User: The target is the tail terminator from Reyvirus: MSPTLAKQLATAQAEVARIERLMASDNYPVGTVVVPDLHADQVVIRKVRMVHDMYSFPSVPTSSYPVWVVQWLDFSCKSFPSLAAAMDSEFRGLDFTVIHEPSLEIPF
The starting design is a 71-residue minibinder: MIEEKIKKAIYEILKYLKLDDSDPDIKIEKIGNGNYYYVEIEPKGNTATVLVADNTLSILFGDYLFKIKIQ
Where does it sit?

Advisor: Every structure and outcome here is computed, and no binding has been measured. Binder residues 63 to 67 run alongside target residues 49 to 53, pairing through backbone hydrogen bonds. Binder L60, Y64, L65 and F66 cover target V48 through V51. The binder's first helix meets target M54 and Y55, while its I31, Y36, Y38 and T49 gather around target F75.

User: Taking this as the parent sequence, what does Y36L/Y64D do?

Advisor: It gives a large predicted loss. In the parent sequence, Y36 rests against target F75 and S76, and Y64 against target R49 and V51. The variant cannot be placed reliably, perhaps because two patches lose aromatic cover at once.

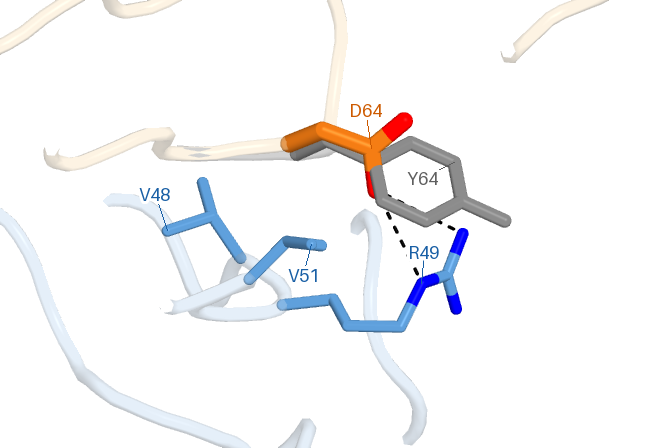
Y64D is shown near target V48, R49 and V51, with the old side chain gray, the new one orange and target residues blue. Each close-up shows one of several predicted models, with close polar atoms joined by dashes; the text counts only contacts that most of the models share.

User: What about Y11R/L51Q?

Advisor: This is expected to enhance affinity, and it becomes the parent sequence. Neither original residue has a lasting target contact, nor does R11. Q51 brushes target C77, while binder K67 loses its backbone bond to target D53. These contacts do not explain the gain.

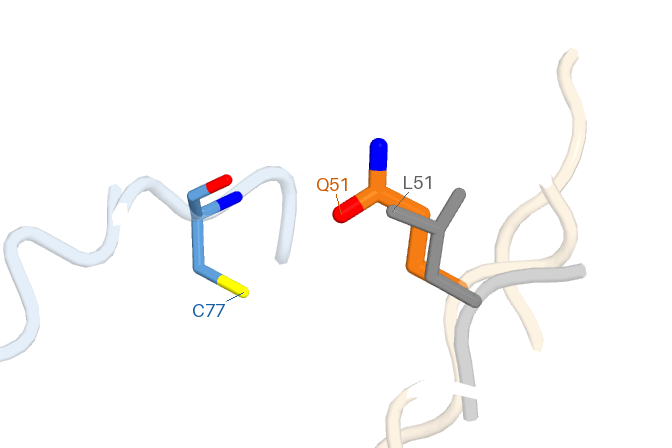
L51Q is shown beside target C77.

User: How does L60F/L65I fare?

Advisor: The result is a predicted loss. F60 leaves target V48 for C77, while I65 keeps the strand pairing and adds target V48 and V69. Binder Y38 loses target F75, and binder T49 loses a hydrogen bond to target Q71, so the reshaped side chains may disturb their neighbors.

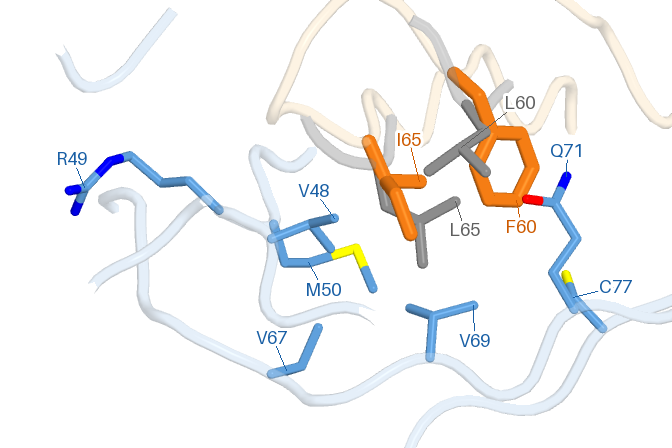
L60F and L65I appear with target V48, M50, V69 and C77.

User: And K8I/F66W?

Advisor: Affinity is expected to fall. I8 gives up a faint contact with target Y55, and W66 meets target V51 and M54 as phenylalanine does. Binder E12 and I68 move from target Y55 to F57, and binder I13 loses target M54, possibly to accommodate the larger ring.

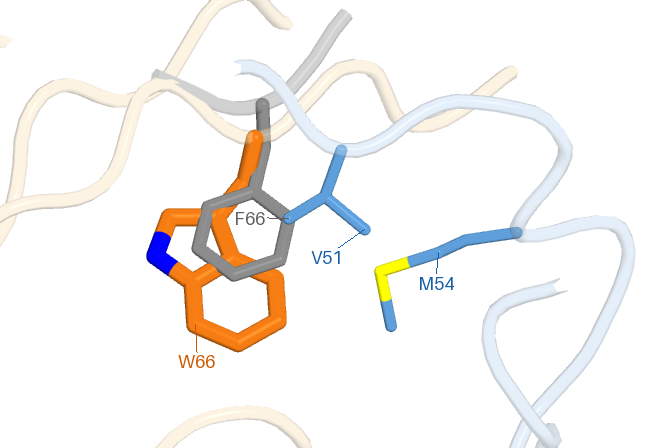
F66W is shown against target V51 and M54.

User: What happens with L60R/Y64D?

Advisor: It is expected to reduce affinity. D64 forms a salt bridge with target R49, but R60 leaves target V48 and lies against target R46, which loses its hydrogen bond to binder G62. Trading a hydrophobic contact for neighboring positive charges probably costs more than the bridge returns.

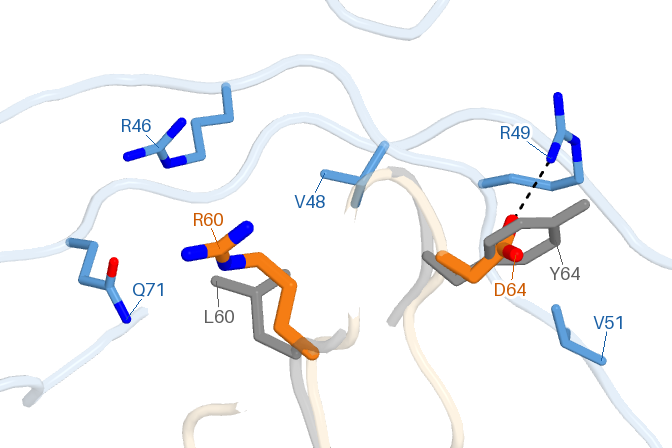
L60R and Y64D appear with target R46, V48, R49 and V51.

User: What does Q51D/F66L give?

Advisor: A predicted loss. D51 hydrogen-bonds to the backbone of target C77, and L66 keeps target V51 but exchanges M54 for F57. Binder Y64 loses target V51 and binder E12 loses target Y55, hinting that leucine supports this region less well than a ring.

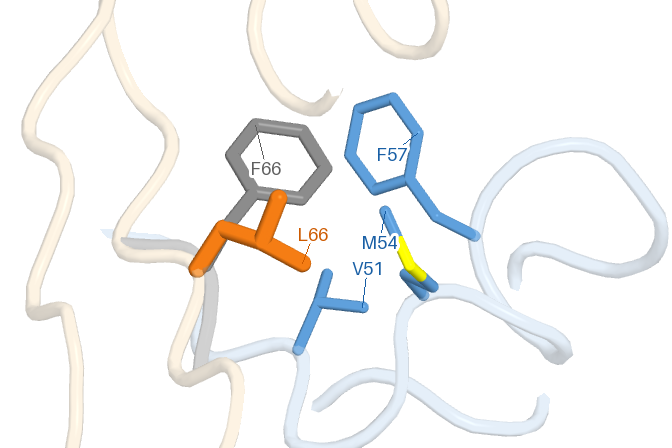
F66L is shown with target V51, M54 and F57.

User: How about Q51I/F66Y?

Advisor: Predicted affinity drops sharply, and no dependable binding arrangement emerges. Isoleucine removes a polar group near target C77, while tyrosine adds a hydroxyl to a ring lying against the nonpolar target V51 and M54. Either could be responsible.

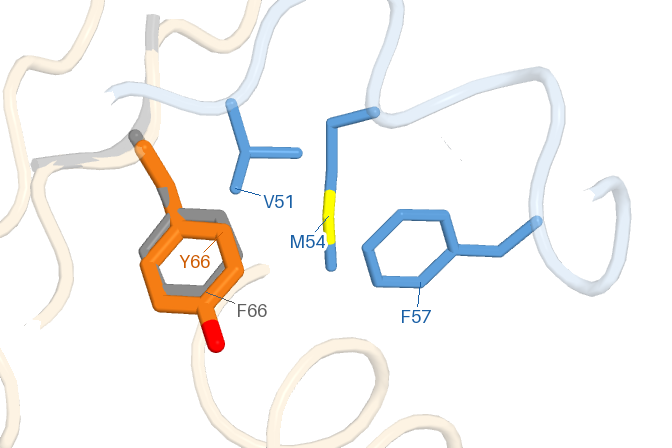
F66Y appears near target V51, M54 and F57.

User: What is the effect of A9V/L60Y?

Advisor: Weaker binding is predicted. V9 loses alanine's light contact with target Y55, and Y60 shifts from target V48 to V69 and C77. Binder T49 loses target Q71 and F75, and binder G62 loses target R46, suggesting that a ring fits poorly at binder position 60.

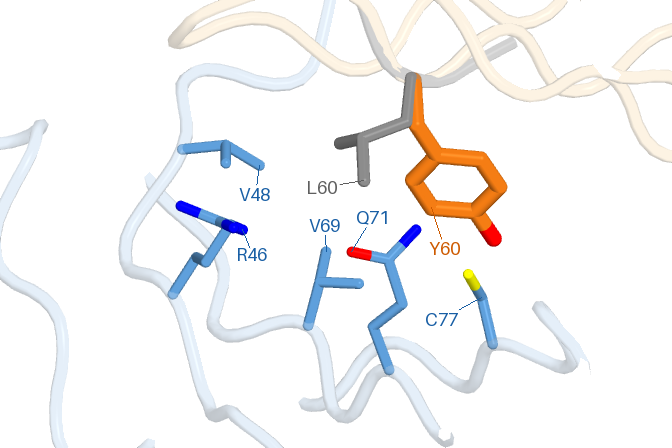
L60Y is shown among target V48, V69, Q71 and C77.

User: And T49S/K67I?

Advisor: Predicted affinity is essentially unchanged, so the parent sequence stays. S49 retains a hydroxyl, the hydrogen bond to target Q71 and the contact with target F75. Like lysine, I67 lies against target M50 and H52 and pairs with the backbone of target V51.

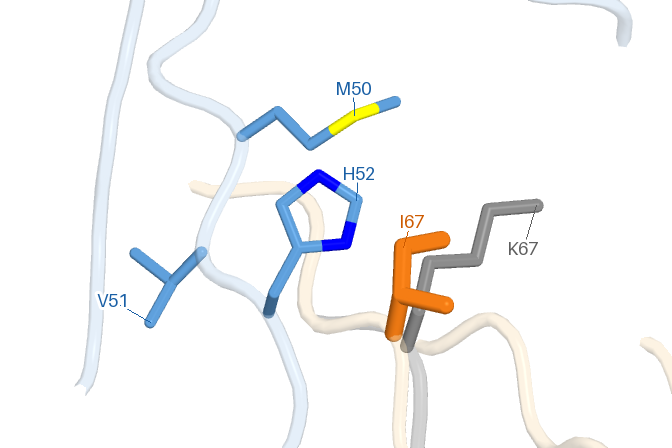
K67I appears beside target M50, V51 and H52.

User: What follows from D63Y/Y64K?

Advisor: A large predicted loss, with no trustworthy placement of the binder. In the parent sequence, D63 contacts target V30 and pairs with the backbone of target R49, while Y64 covers target R49 and V51. Tyrosine may crowd the binder's loop, and lysine may repel that arginine.

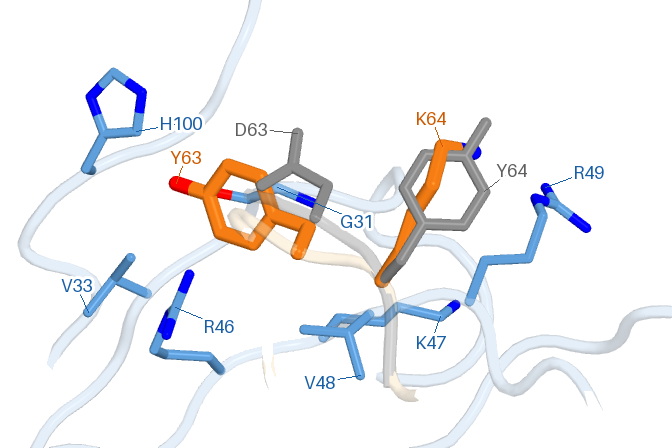
D63Y and Y64K are laid onto the parent sequence's pose near target G31, R46, V48 and R49.

User: How does F66W/I68R compare?

Advisor: It is expected to reduce affinity. W66 keeps target V51 but not M54, and R68 loses isoleucine's contacts with target M54 and Y55. The binder's helix also loses contacts with those two residues. Added bulk and charge seem ill suited to this hydrophobic patch.

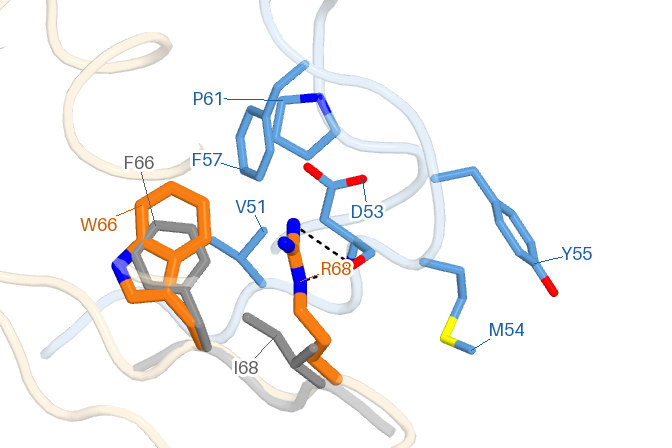
F66W and I68R are shown with target V51, M54, Y55 and F57.

User: What about Q51M/F66V?

Advisor: This variant shows a predicted loss. M51 still grazes target C77 and V66 still reaches target V51 and M54, but binder T49 loses its hydrogen bond to target Q71. Valine may fill the space less fully, though the contacts leave the cause unclear.

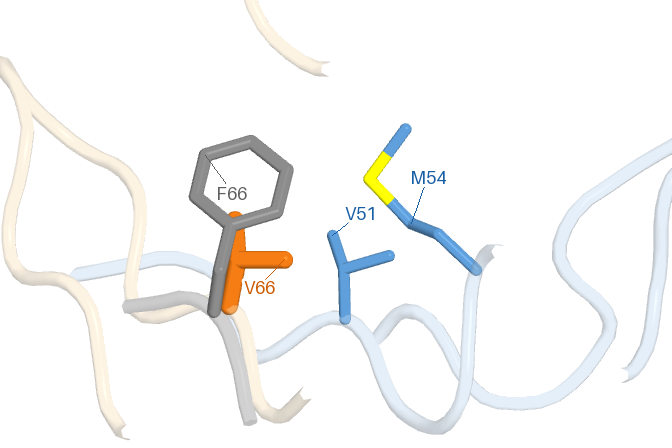
F66V appears against target V51 and M54.

User: What do the charge reversals K8E/K67E do?

Advisor: They make no appreciable difference to predicted affinity and are not kept. E8 skims target Y55 as lysine does. E67 keeps target M50 and V51, hydrogen-bonds to target H52 and restores the backbone bond to target D53. Both positions appear to tolerate either charge.

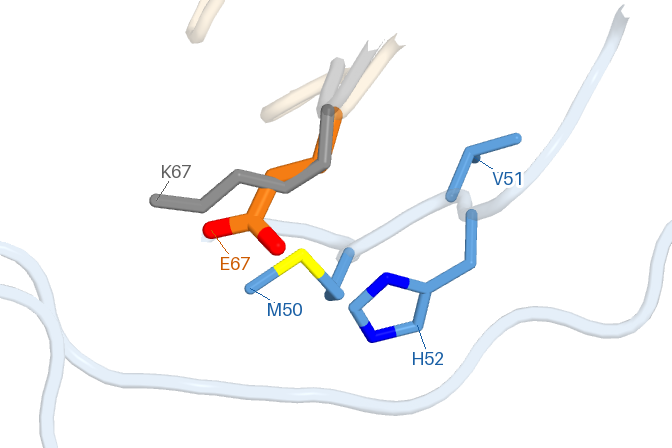
K67E is shown with target M50, V51 and H52.

User: And L60S/L65F?

Advisor: Affinity is expected to fall steeply. S60 loses target V48 and only just reaches target Q71. F65 keeps the strand pairing and target M50 while adding target V69 and C77. Those additions apparently cannot replace leucine's cover of target V48, and the ring may itself fit badly.

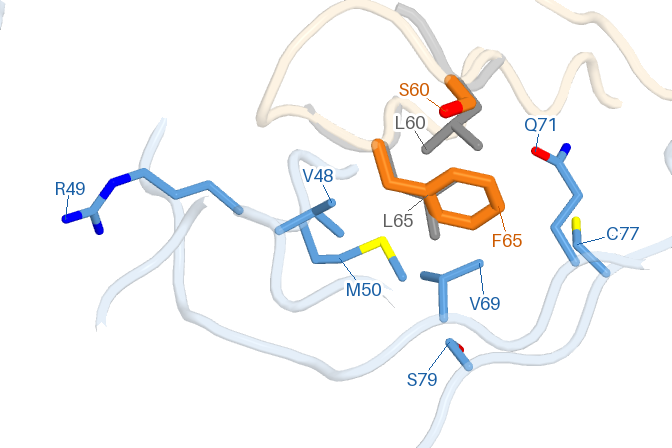
L60S and L65F appear among target V48, M50, V69, Q71 and C77.

User: How does Y16W/F66K turn out?

Advisor: It brings a large predicted loss and leaves the binder's position uncertain. In the parent sequence, Y16 and F66 both lean on target V51 and M54, with Y16 also reaching target T62. A larger ring and a partly buried charge could disrupt that cluster.

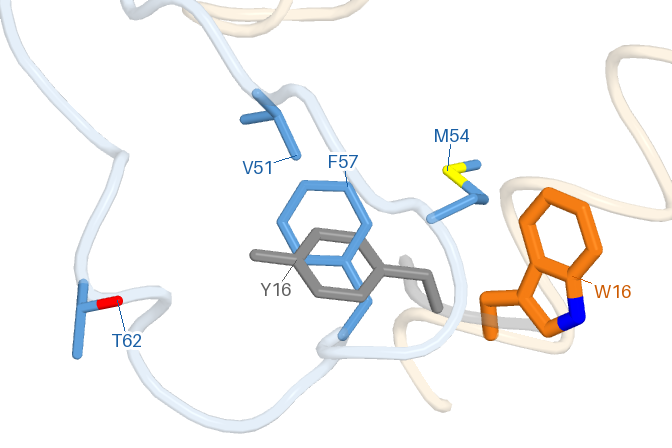
Y16W is shown near target V51, M54, F57 and T62.

User: What does Y36I/T56I do?

Advisor: It gives a predicted gain and becomes the parent sequence. I36 keeps tyrosine's contacts with target F75 and S76, and binder position 56 has no lasting target contact before or after. Binder Q51 now hydrogen-bonds to the backbone of target C77. Isoleucine favors strands, so either change might steady the binder's sheet.

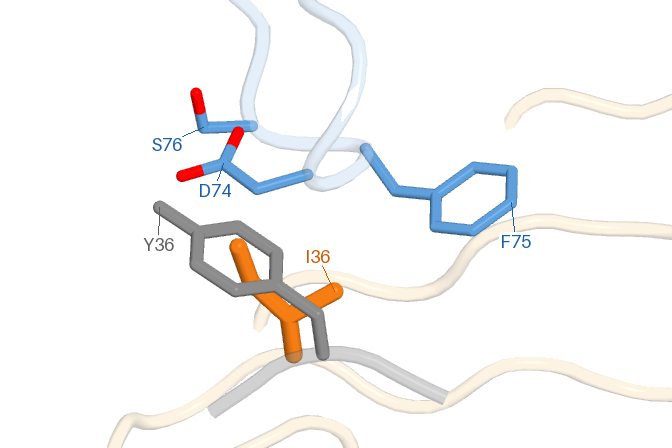
Y36I appears beside target D74, F75 and S76.

User: What about L60F/Y64L?

Advisor: This is expected to reduce affinity greatly. F60 moves from target V48 to V69 and C77, and L64 keeps target V51 but loses R49. Binder K67 also loses target H52 and its backbone bond to target V51, which suggests that the strand pairing frays.

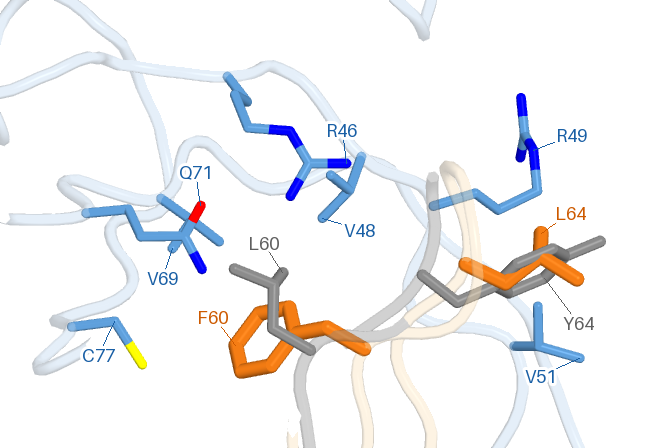
L60F and Y64L are shown with target V48, R49, V51, V69 and C77.

User: And Q51V/D63H?

Advisor: A large loss is predicted. V51 in the binder cannot make glutamine's hydrogen bond to target C77. H63 keeps the backbone pairing but gives up target V30 and a salt bridge with target R46, meeting target G31, I106 and F108 instead. The new contacts seem to be poor substitutes.

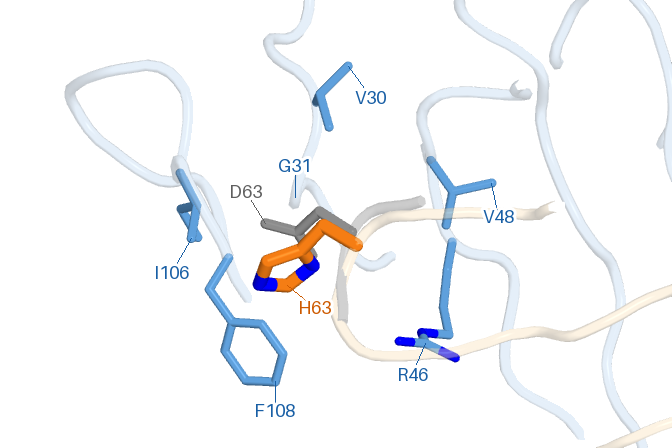
D63H appears with target V30, G31, R46, I106 and F108.

User: How does D63N/K67I fare?

Advisor: It is expected to enhance affinity and becomes the parent sequence. N63 keeps target V30 and the backbone bond to target R49, but loses the salt bridge with target R46. I67 preserves lysine's contacts. K67I is neutral alongside T49S, which points tentatively to D63N, but neither change is isolated and the contacts do not explain the gain.

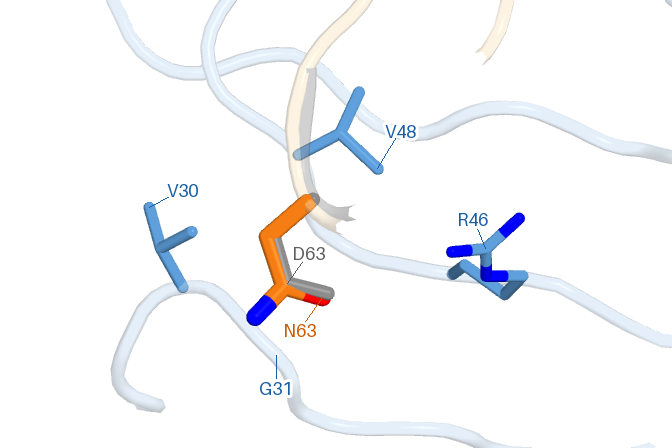
D63N is shown near target V30, G31, R46 and V48.

User: Which design is best overall?

Advisor: That last variant, carrying Y11R/Y36I/L51Q/T56I/D63N/K67I, has a confidently modelled interface and a large predicted gain over the start. Its sequence is: MIEEKIKKAIREILKYLKLDDSDPDIKIEKIGNGNIYYVEIEPKGNTATVQVADNILSILFGNYLFIIKIQ

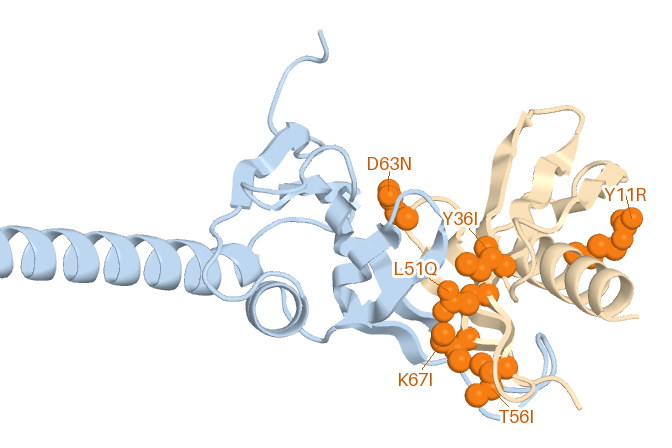
The final complex shows the target in pale blue, the binder in pale orange and side chains that differ from the start as orange spheres.

User: What does this target want from a binder?

Advisor: The predictions favor a strand that pairs with the backbone of target R49 and V51, flanked by closely fitting hydrophobic side chains. That means binder L60 on target V48, Y64 across target R49 and V51, L65 on target M50 and F66 on target V51. Every variant altering one of these four shows a predicted loss, although paired changes obscure individual blame.

Around that core, they favor covering target F75 with binder I31, I36, Y38 and T49, and a glutamine at binder position 51 that can reach the backbone of target C77. In the binder's loop, G62 hydrogen-bonds to target R46, and a compact polar residue such as asparagine suits position 63 without needing a salt bridge. Binder position 67 accepts lysine, glutamate or isoleucine, probably because its backbone does much of the work.

The predictions disfavor rings, arginine or serine at binder position 60, charges at 64, 66 or 68, bulky rings at 63, and even close relatives of phenylalanine at 66. Extra contacts elsewhere do not appear to make up for disturbing this core.